Interviewer: The target is YciH, a stress response translation initiation inhibitor from a Thermoproteota archaeon.

Target sequence: MGGEFLNSGSEEDIFSIGEILESLDKEQRKIKIRSEKRKFGKDVTVIEGISEESAPEITKHLKSKLACGGTYKNGRIELQGAHKLAVKQILQSLGYPEENIILVD

Starting nanobody: EVQLVESGGGLVRAGGSLRLSCAASLRTSDVDLIFMGWFRQDPGKEREFVAAINTLLGRTSYPDSVKGRFTISKDNARNAVYLQMNNLKPEDTAVYYCAVADGVLGVGIRFDYWGQGTQVTVSS

Here is the predicted structure of the unmutated complex.
Amino acid sequence: MGGEFLNSGSEEDIFSIGEILESLDKEQRKIKIRSEKRKFGKDVTVIEGISEESAPEITKHLKSKLACGGTYKNGRIELQGAHKLAVKQILQSLGYPEENIILVD
Amino acid sequence: EVQLVESGGGLVRAGGSLRLSCAASLRTSDVDLIFMGWFRQDPGKEREFVAAINTLLGRTSYPDSVKGRFTISKDNARNAVYLQMNNLKPEDTAVYYCAVADGVLGVGIRFDYWGQGTQVTVSS
Repeated sequence: MGGEFLNSGSEEDIFSIGEILESLDKEQRKIKIRSEKRKFGKDVTVIEGISEESAPEITKHLKSKLACGGTYKNGRIELQGAHKLAVKQILQSLGYPEENIILVD
Repeated sequence: EVQLVESGGGLVRAGGSLRLSCAASLRTSDVDLIFMGWFRQDPGKEREFVAAINTLLGRTSYPDSVKGRFTISKDNARNAVYLQMNNLKPEDTAVYYCAVADGVLGVGIRFDYWGQGTQVTVSS
């Protein structure tokens, strides 16, 4: 069971294509991420701006990656806990451009 | 670890159609299978991007050379993607590879996992 050693780490194996990013980066919506305090001082992370079409899958993905509870309702994704920076990073990994992700105090 | 198996290649006359399939199998659940794509390569040439999909958001990307003729789609229940190739031309002849990205690298998508390839031959 030999791996192909000659392909490991070469520039041919890394395929960065502006065309792929350009097409996948067509989301024009601003995404706002903020922290809220709830009863008993519990932190909640709130995400606005994700399209209604995408929000169920995004919520499921965020809950899995962050191992936390959460829901989508009233146009907002709400996650248990303080995850503002982690959510930004995860959204970027899904193809949301950094300039469209706004961290709100 | 991800294993990718392509199928559906073959010989077809110009103007015909083929549907390629790529099945992904996981040994663990630590790879997300979010960005999947198809590439093709003629002997002695660089690999050419053909199609990509964000399997979570459903967004797709194609170069001008195949736009309108090729369609990538997904079946998340089967961890599979498909490439429907219509109106095939002799210049579409190549080995077609399925690929999966392990993540986004700043301004790019890095495809880390590749299949063995399936031959598509389009005759005049």

How does the nanobody sit?

Designer: With residues numbered sequentially, its Ile34, Phe35 and Leu56 gather around target Leu94, while Phe49, Ser61 and Ile109 meet target Ile20. Binder Asp32 and Arg59 form salt bridges with target Lys65 and Glu27, respectively. All structures and outcomes here are computed predictions about the interface, not measurements.

Interviewer: What does G108P do in CDR3?

Designer: It ranks worse. Binder Gly108 only grazes target Ser16, and the variant cannot be placed reliably. Proline may restrict a backbone that needs glycine's freedom.

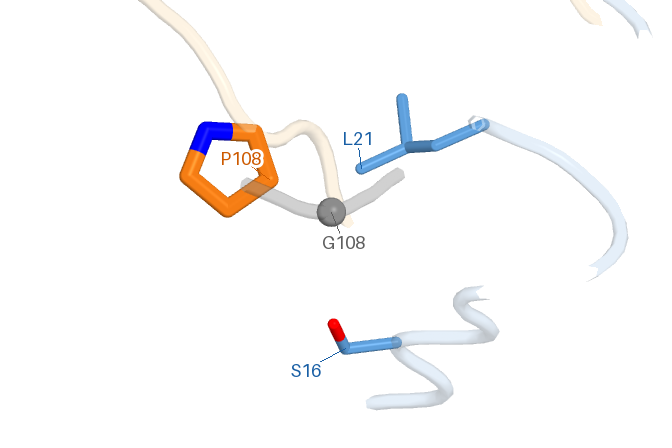
G108P overlaid on the earlier pose near target Ser16 and Leu21, with the old side chain gray, the new orange and target residues blue. Only one of the repeated predictions is pictured each time, with dashes for its possible hydrogen bonds; the discussion ignores those that don't recur across predictions.

Interviewer: And F35E/L56T/S61L?

Designer: That comes out behind, with its position uncertain. Binder Phe35 and Leu56 both cover target Leu94, so charged or polar replacements may suit that greasy surface poorly.

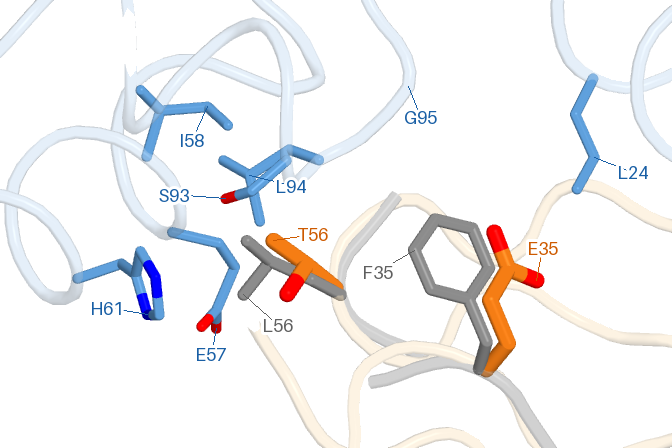
F35E/L56T overlaid on the earlier pose near target Leu24, His61 and Leu94.

Interviewer: What about L56Y/L57H/R59I/S61V, all in CDR2?

Designer: It ranks lower, and no dependable pose emerges. Isoleucine cannot keep Arg59's bridge to target Glu27, and histidine is more polar than the leucine beside target Ile58 and Tyr96. Either could matter.

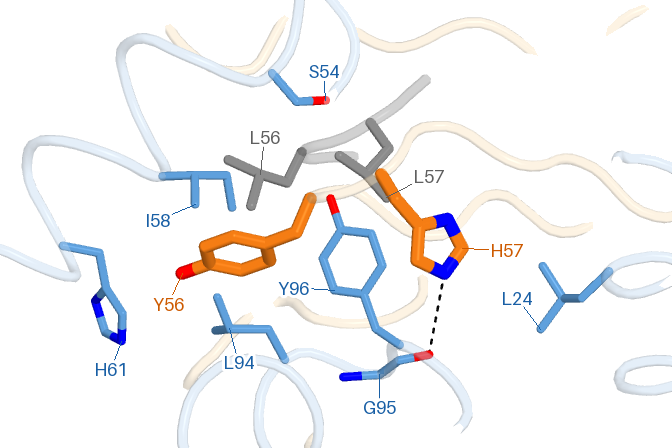
L56Y/L57H near target Ile58, His61, Leu94 and Tyr96.

Interviewer: How does A52I/R59E/F111K fare?

Designer: It is predicted to be damaging, and the docking is unresolved. Binder Ala52 and Phe111 make only glancing contact beforehand. Reversing Arg59's charge could repel target Glu27, though that edit isn't isolated.

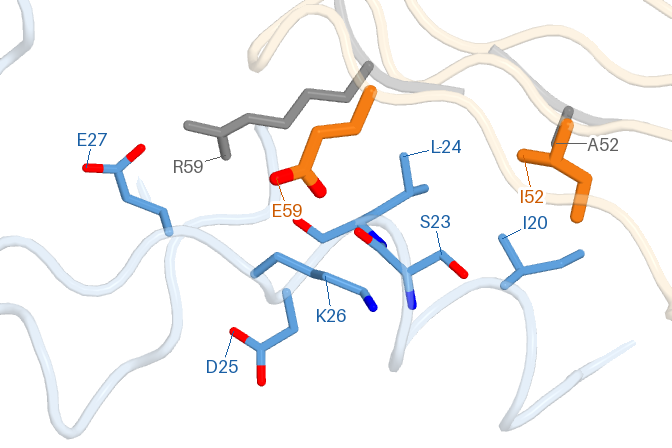
R59E/A52I overlaid on the earlier pose near target Ile20 and Glu27.

Interviewer: And D32F/I109L/R110E/F111T?

Designer: This ranks worse, without a trustworthy placement. Phenylalanine cannot preserve Asp32's bridge to target Lys65, and the CDR3 edits alter side chains against target Ile14 and Ile20.

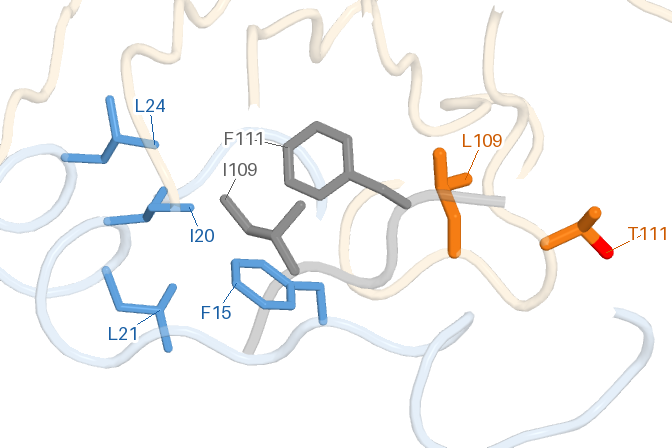
I109L/F111T overlaid on the earlier pose near target Phe15 and Ile20.

Interviewer: What happens with I34E/F35I/V107M?

Designer: Predicted binding is reduced, and the pose is uncertain. Binder Ile34 and Phe35 rest against target Leu94, where adding a charge and removing a ring could both be costly.

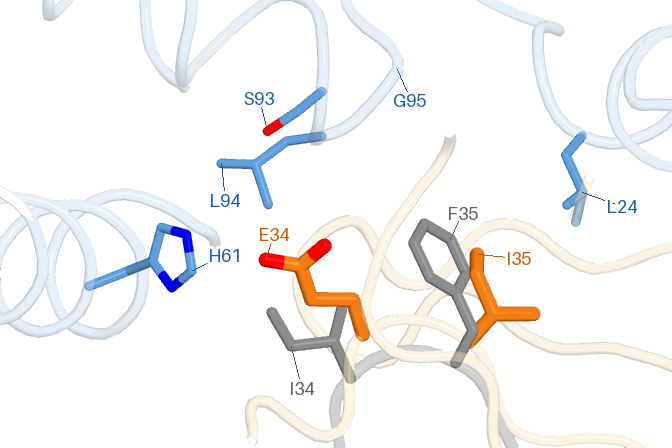
F35I/I34E near target Leu24, His61 and Leu94.

Interviewer: And I34V/F35Q/V107Y at the same positions?

Designer: It also comes out behind, with no reliable arrangement. Every variant replacing binder Phe35 ranks lower, suggesting its ring matters against target Leu24 and Leu94, but other edits always accompany it. The starting design remains the running best.

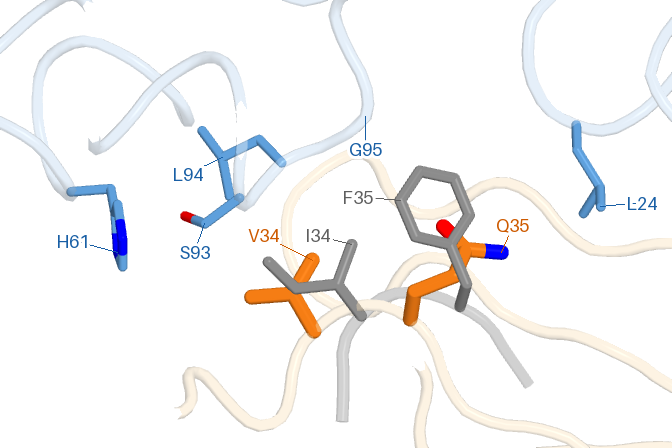
F35Q/I34V near target Leu24, His61 and Leu94.

Interviewer: What does I109V do?

Designer: It ranks better and becomes the running best. Where isoleucine leans on target Ile20, valine makes a backbone-to-backbone hydrogen bond with target Phe15. Perhaps the shorter side chain lets the backbones approach. Binder Arg59 also gains a salt bridge to target Glu53 and a hydrogen bond to target Ser54, while binder Phe49 loses target Ile17.

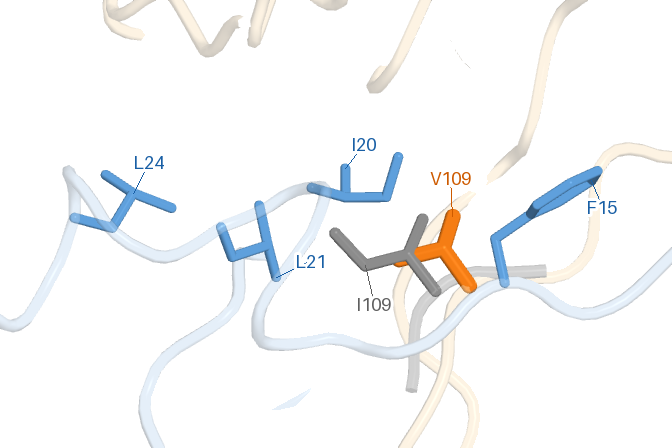
I109V near target Phe15 and Ile20.

Interviewer: How about I34Y/V104A/L105E?

Designer: That comes out ahead and is carried forward. Binder Tyr34 keeps isoleucine's contact with target Leu94, reaches target Ser93 and hydrogen-bonds to target His61, as suits a ring with a polar tip. Binder Ala104 replaces valine's fleeting contacts by settling against Ser93, with a hydrogen bond between their backbones. Position 105 has no stable contact either way. The credit can't be divided.

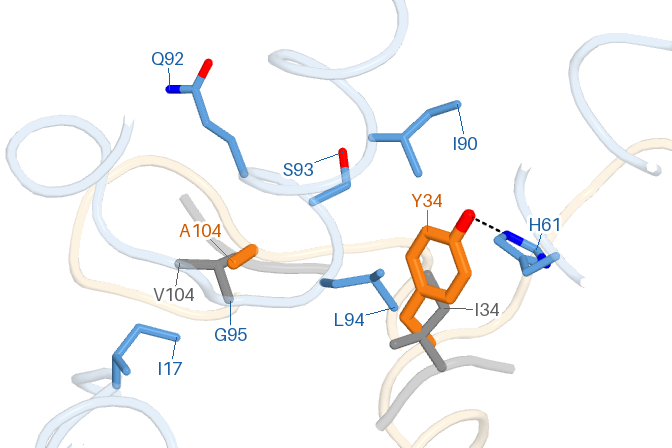
V104A/I34Y near target His61, Ser93 and Leu94.

Interviewer: And L56I?

Designer: Predicted binding is essentially unchanged, so the running best keeps leucine. Isoleucine retains target His61 and Leu94 but loses target Glu57. Elsewhere, gains at target Ile17 accompany losses around Glu19, Ile20 and Leu21, perhaps cancelling out.

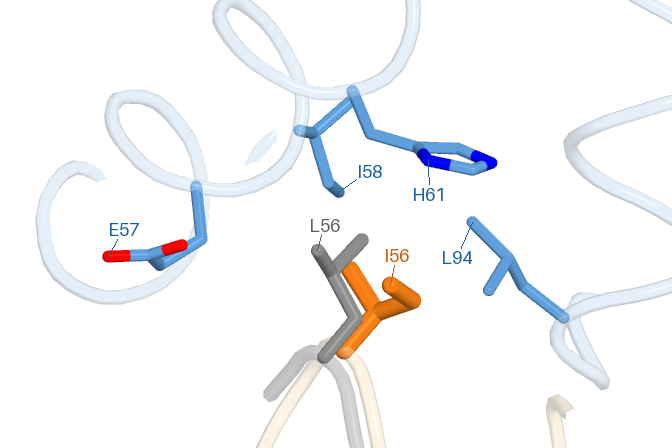
L56I near target Glu57, His61 and Leu94.

Interviewer: What about Y34N/N54D/T60I/G103T?

Designer: It ranks far worse and cannot be positioned with confidence. Binder Tyr34 loses its ring, and Asn54, which hydrogen-bonds to target Leu94's backbone, becomes an aspartate unable to donate that bond. Both are plausible causes.

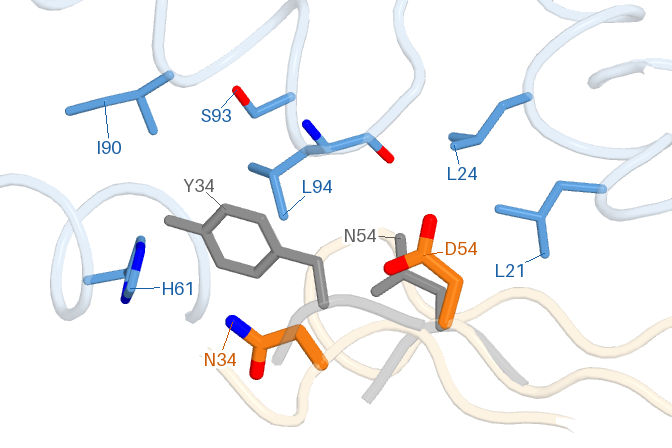
Y34N/N54D overlaid on the earlier pose near target Leu21, His61 and Leu94.

Interviewer: And L56D/S61R/V109E?

Designer: This is predicted to be severely damaging, leaving the pose unresolved. Charges replace binder Leu56 beside target Leu94 and Val109 beside target Phe15. Arginine may also be too large where binder Ser61 hydrogen-bonds to the backbone of target Glu19 and Ile20.

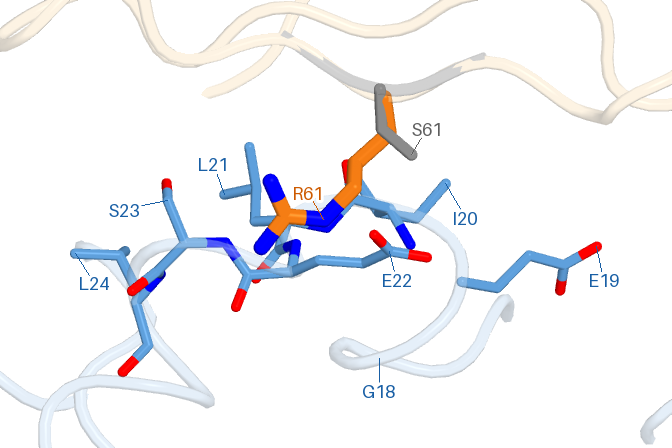
S61R overlaid on the earlier pose near target Glu19 and Ile20.

Interviewer: What comes of V31I/A52S/L56I/V107H?

Designer: It ranks higher and becomes the running best. Binder Ser52 keeps alanine's contact with target Ile20 and adds a hydrogen bond to its backbone. Binder His107 keeps valine's backbone bond to target Ile17 and adds a hydrogen bond to target Glu99. Position 31 still lacks steady contact, and L56I alone is neutral, so the new polar bonds are the likeliest explanation.

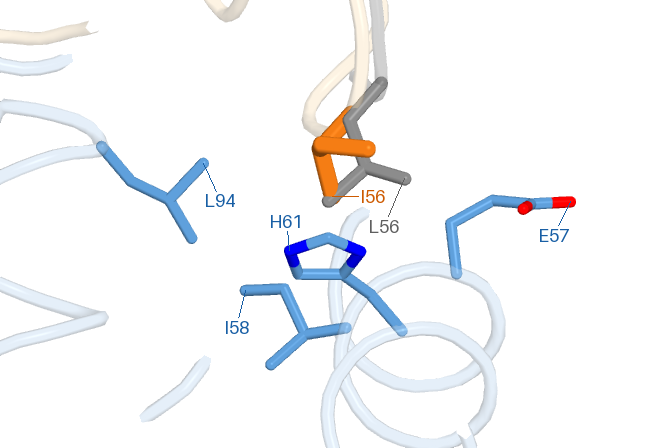
L56I near target Glu57, His61 and Leu94.

Interviewer: What does R59N do?

Designer: It ranks worse. Binder Arg59 lies against target Leu24, bridges to Glu27 and hydrogen-bonds to target Ser51 and Ser54. Asparagine manages only a hydrogen bond to target Ser23, so length and positive charge both seem useful.

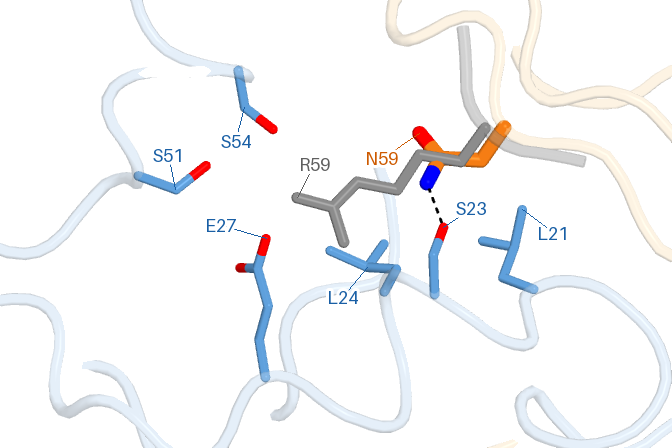
R59N near target Ser23, Leu24, Glu27 and Ser54.

Interviewer: And G103H?

Designer: It comes out behind. Histidine presses against target Ser93, which glycine merely brushes. Despite gains elsewhere, binder Ala104 loses its packing with Ser93, and Ser52 its bond to target Ile20's backbone. The added bulk may displace useful contacts.

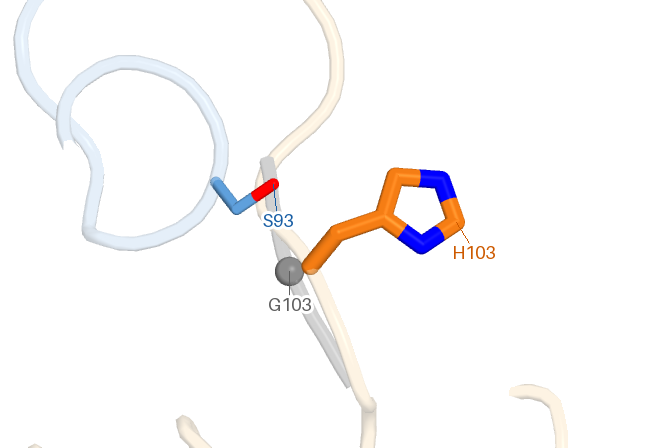
G103H near target Ser93.

Interviewer: How does L57F fare?

Designer: It ranks far lower. Phenylalanine keeps leucine's contact with target Ile58 but trades target Leu21 for Ser54. Binder Phe35 loses target Leu94, and Asn54 its bond to that residue's backbone. The larger ring may pry this patch apart.

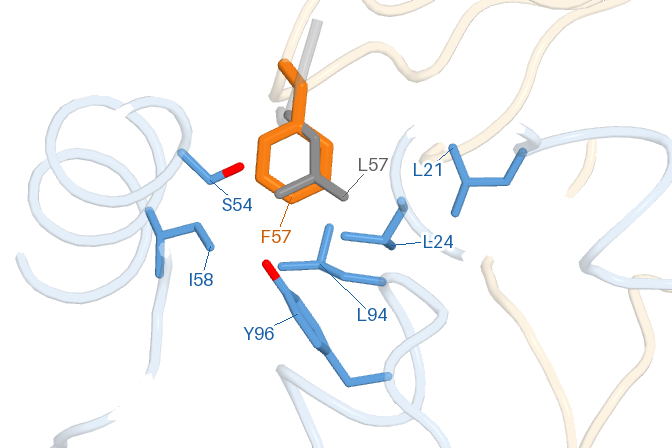
L57F near target Leu21, Ser54, Ile58 and Leu94.

Interviewer: Which design is best overall?

Designer: The one carrying V31I/I34Y/A52S/L56I/V104A/L105E/V107H/I109V. It ranks far better than the start, and its interface is predicted confidently.

Final sequence: EVQLVESGGGLVRAGGSLRLSCAASLRTSDIDLYFMGWFRQDPGKEREFVASINTILGRTSYPDSVKGRFTISKDNARNAVYLQMNNLKPEDTAVYYCAVADGAEGHGVRFDYWGQGTQVTVSS

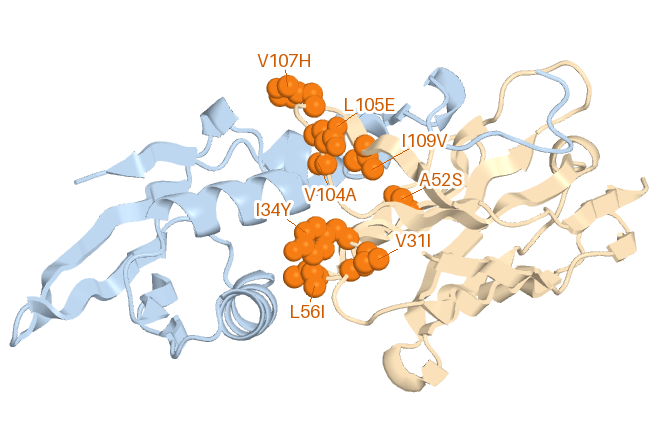
The final complex, target pale blue and binder pale orange, with side chains differing from the start as orange spheres.

Interviewer: What does this target want from a binder?

Designer: The predictions favor nonpolar cover for target Ile20, Leu21 and Leu94, edged with hydrogen bonds. On the binder, that means aromatic Tyr34 and Phe35, leucine or isoleucine at 56, and leucine at 57. Small Ser52, Ser61, Ala104 and Val109, along with Asn54 and His107, bond to the target's backbone. Binder Arg59 and Asp32 complement target Glu27 and Lys65.

The predictions disfavor shortening binder Arg59, adding bulk at 57 or 103, and proline at 108. Charges against the nonpolar patch also look unfavorable, though that evidence comes only from combined edits.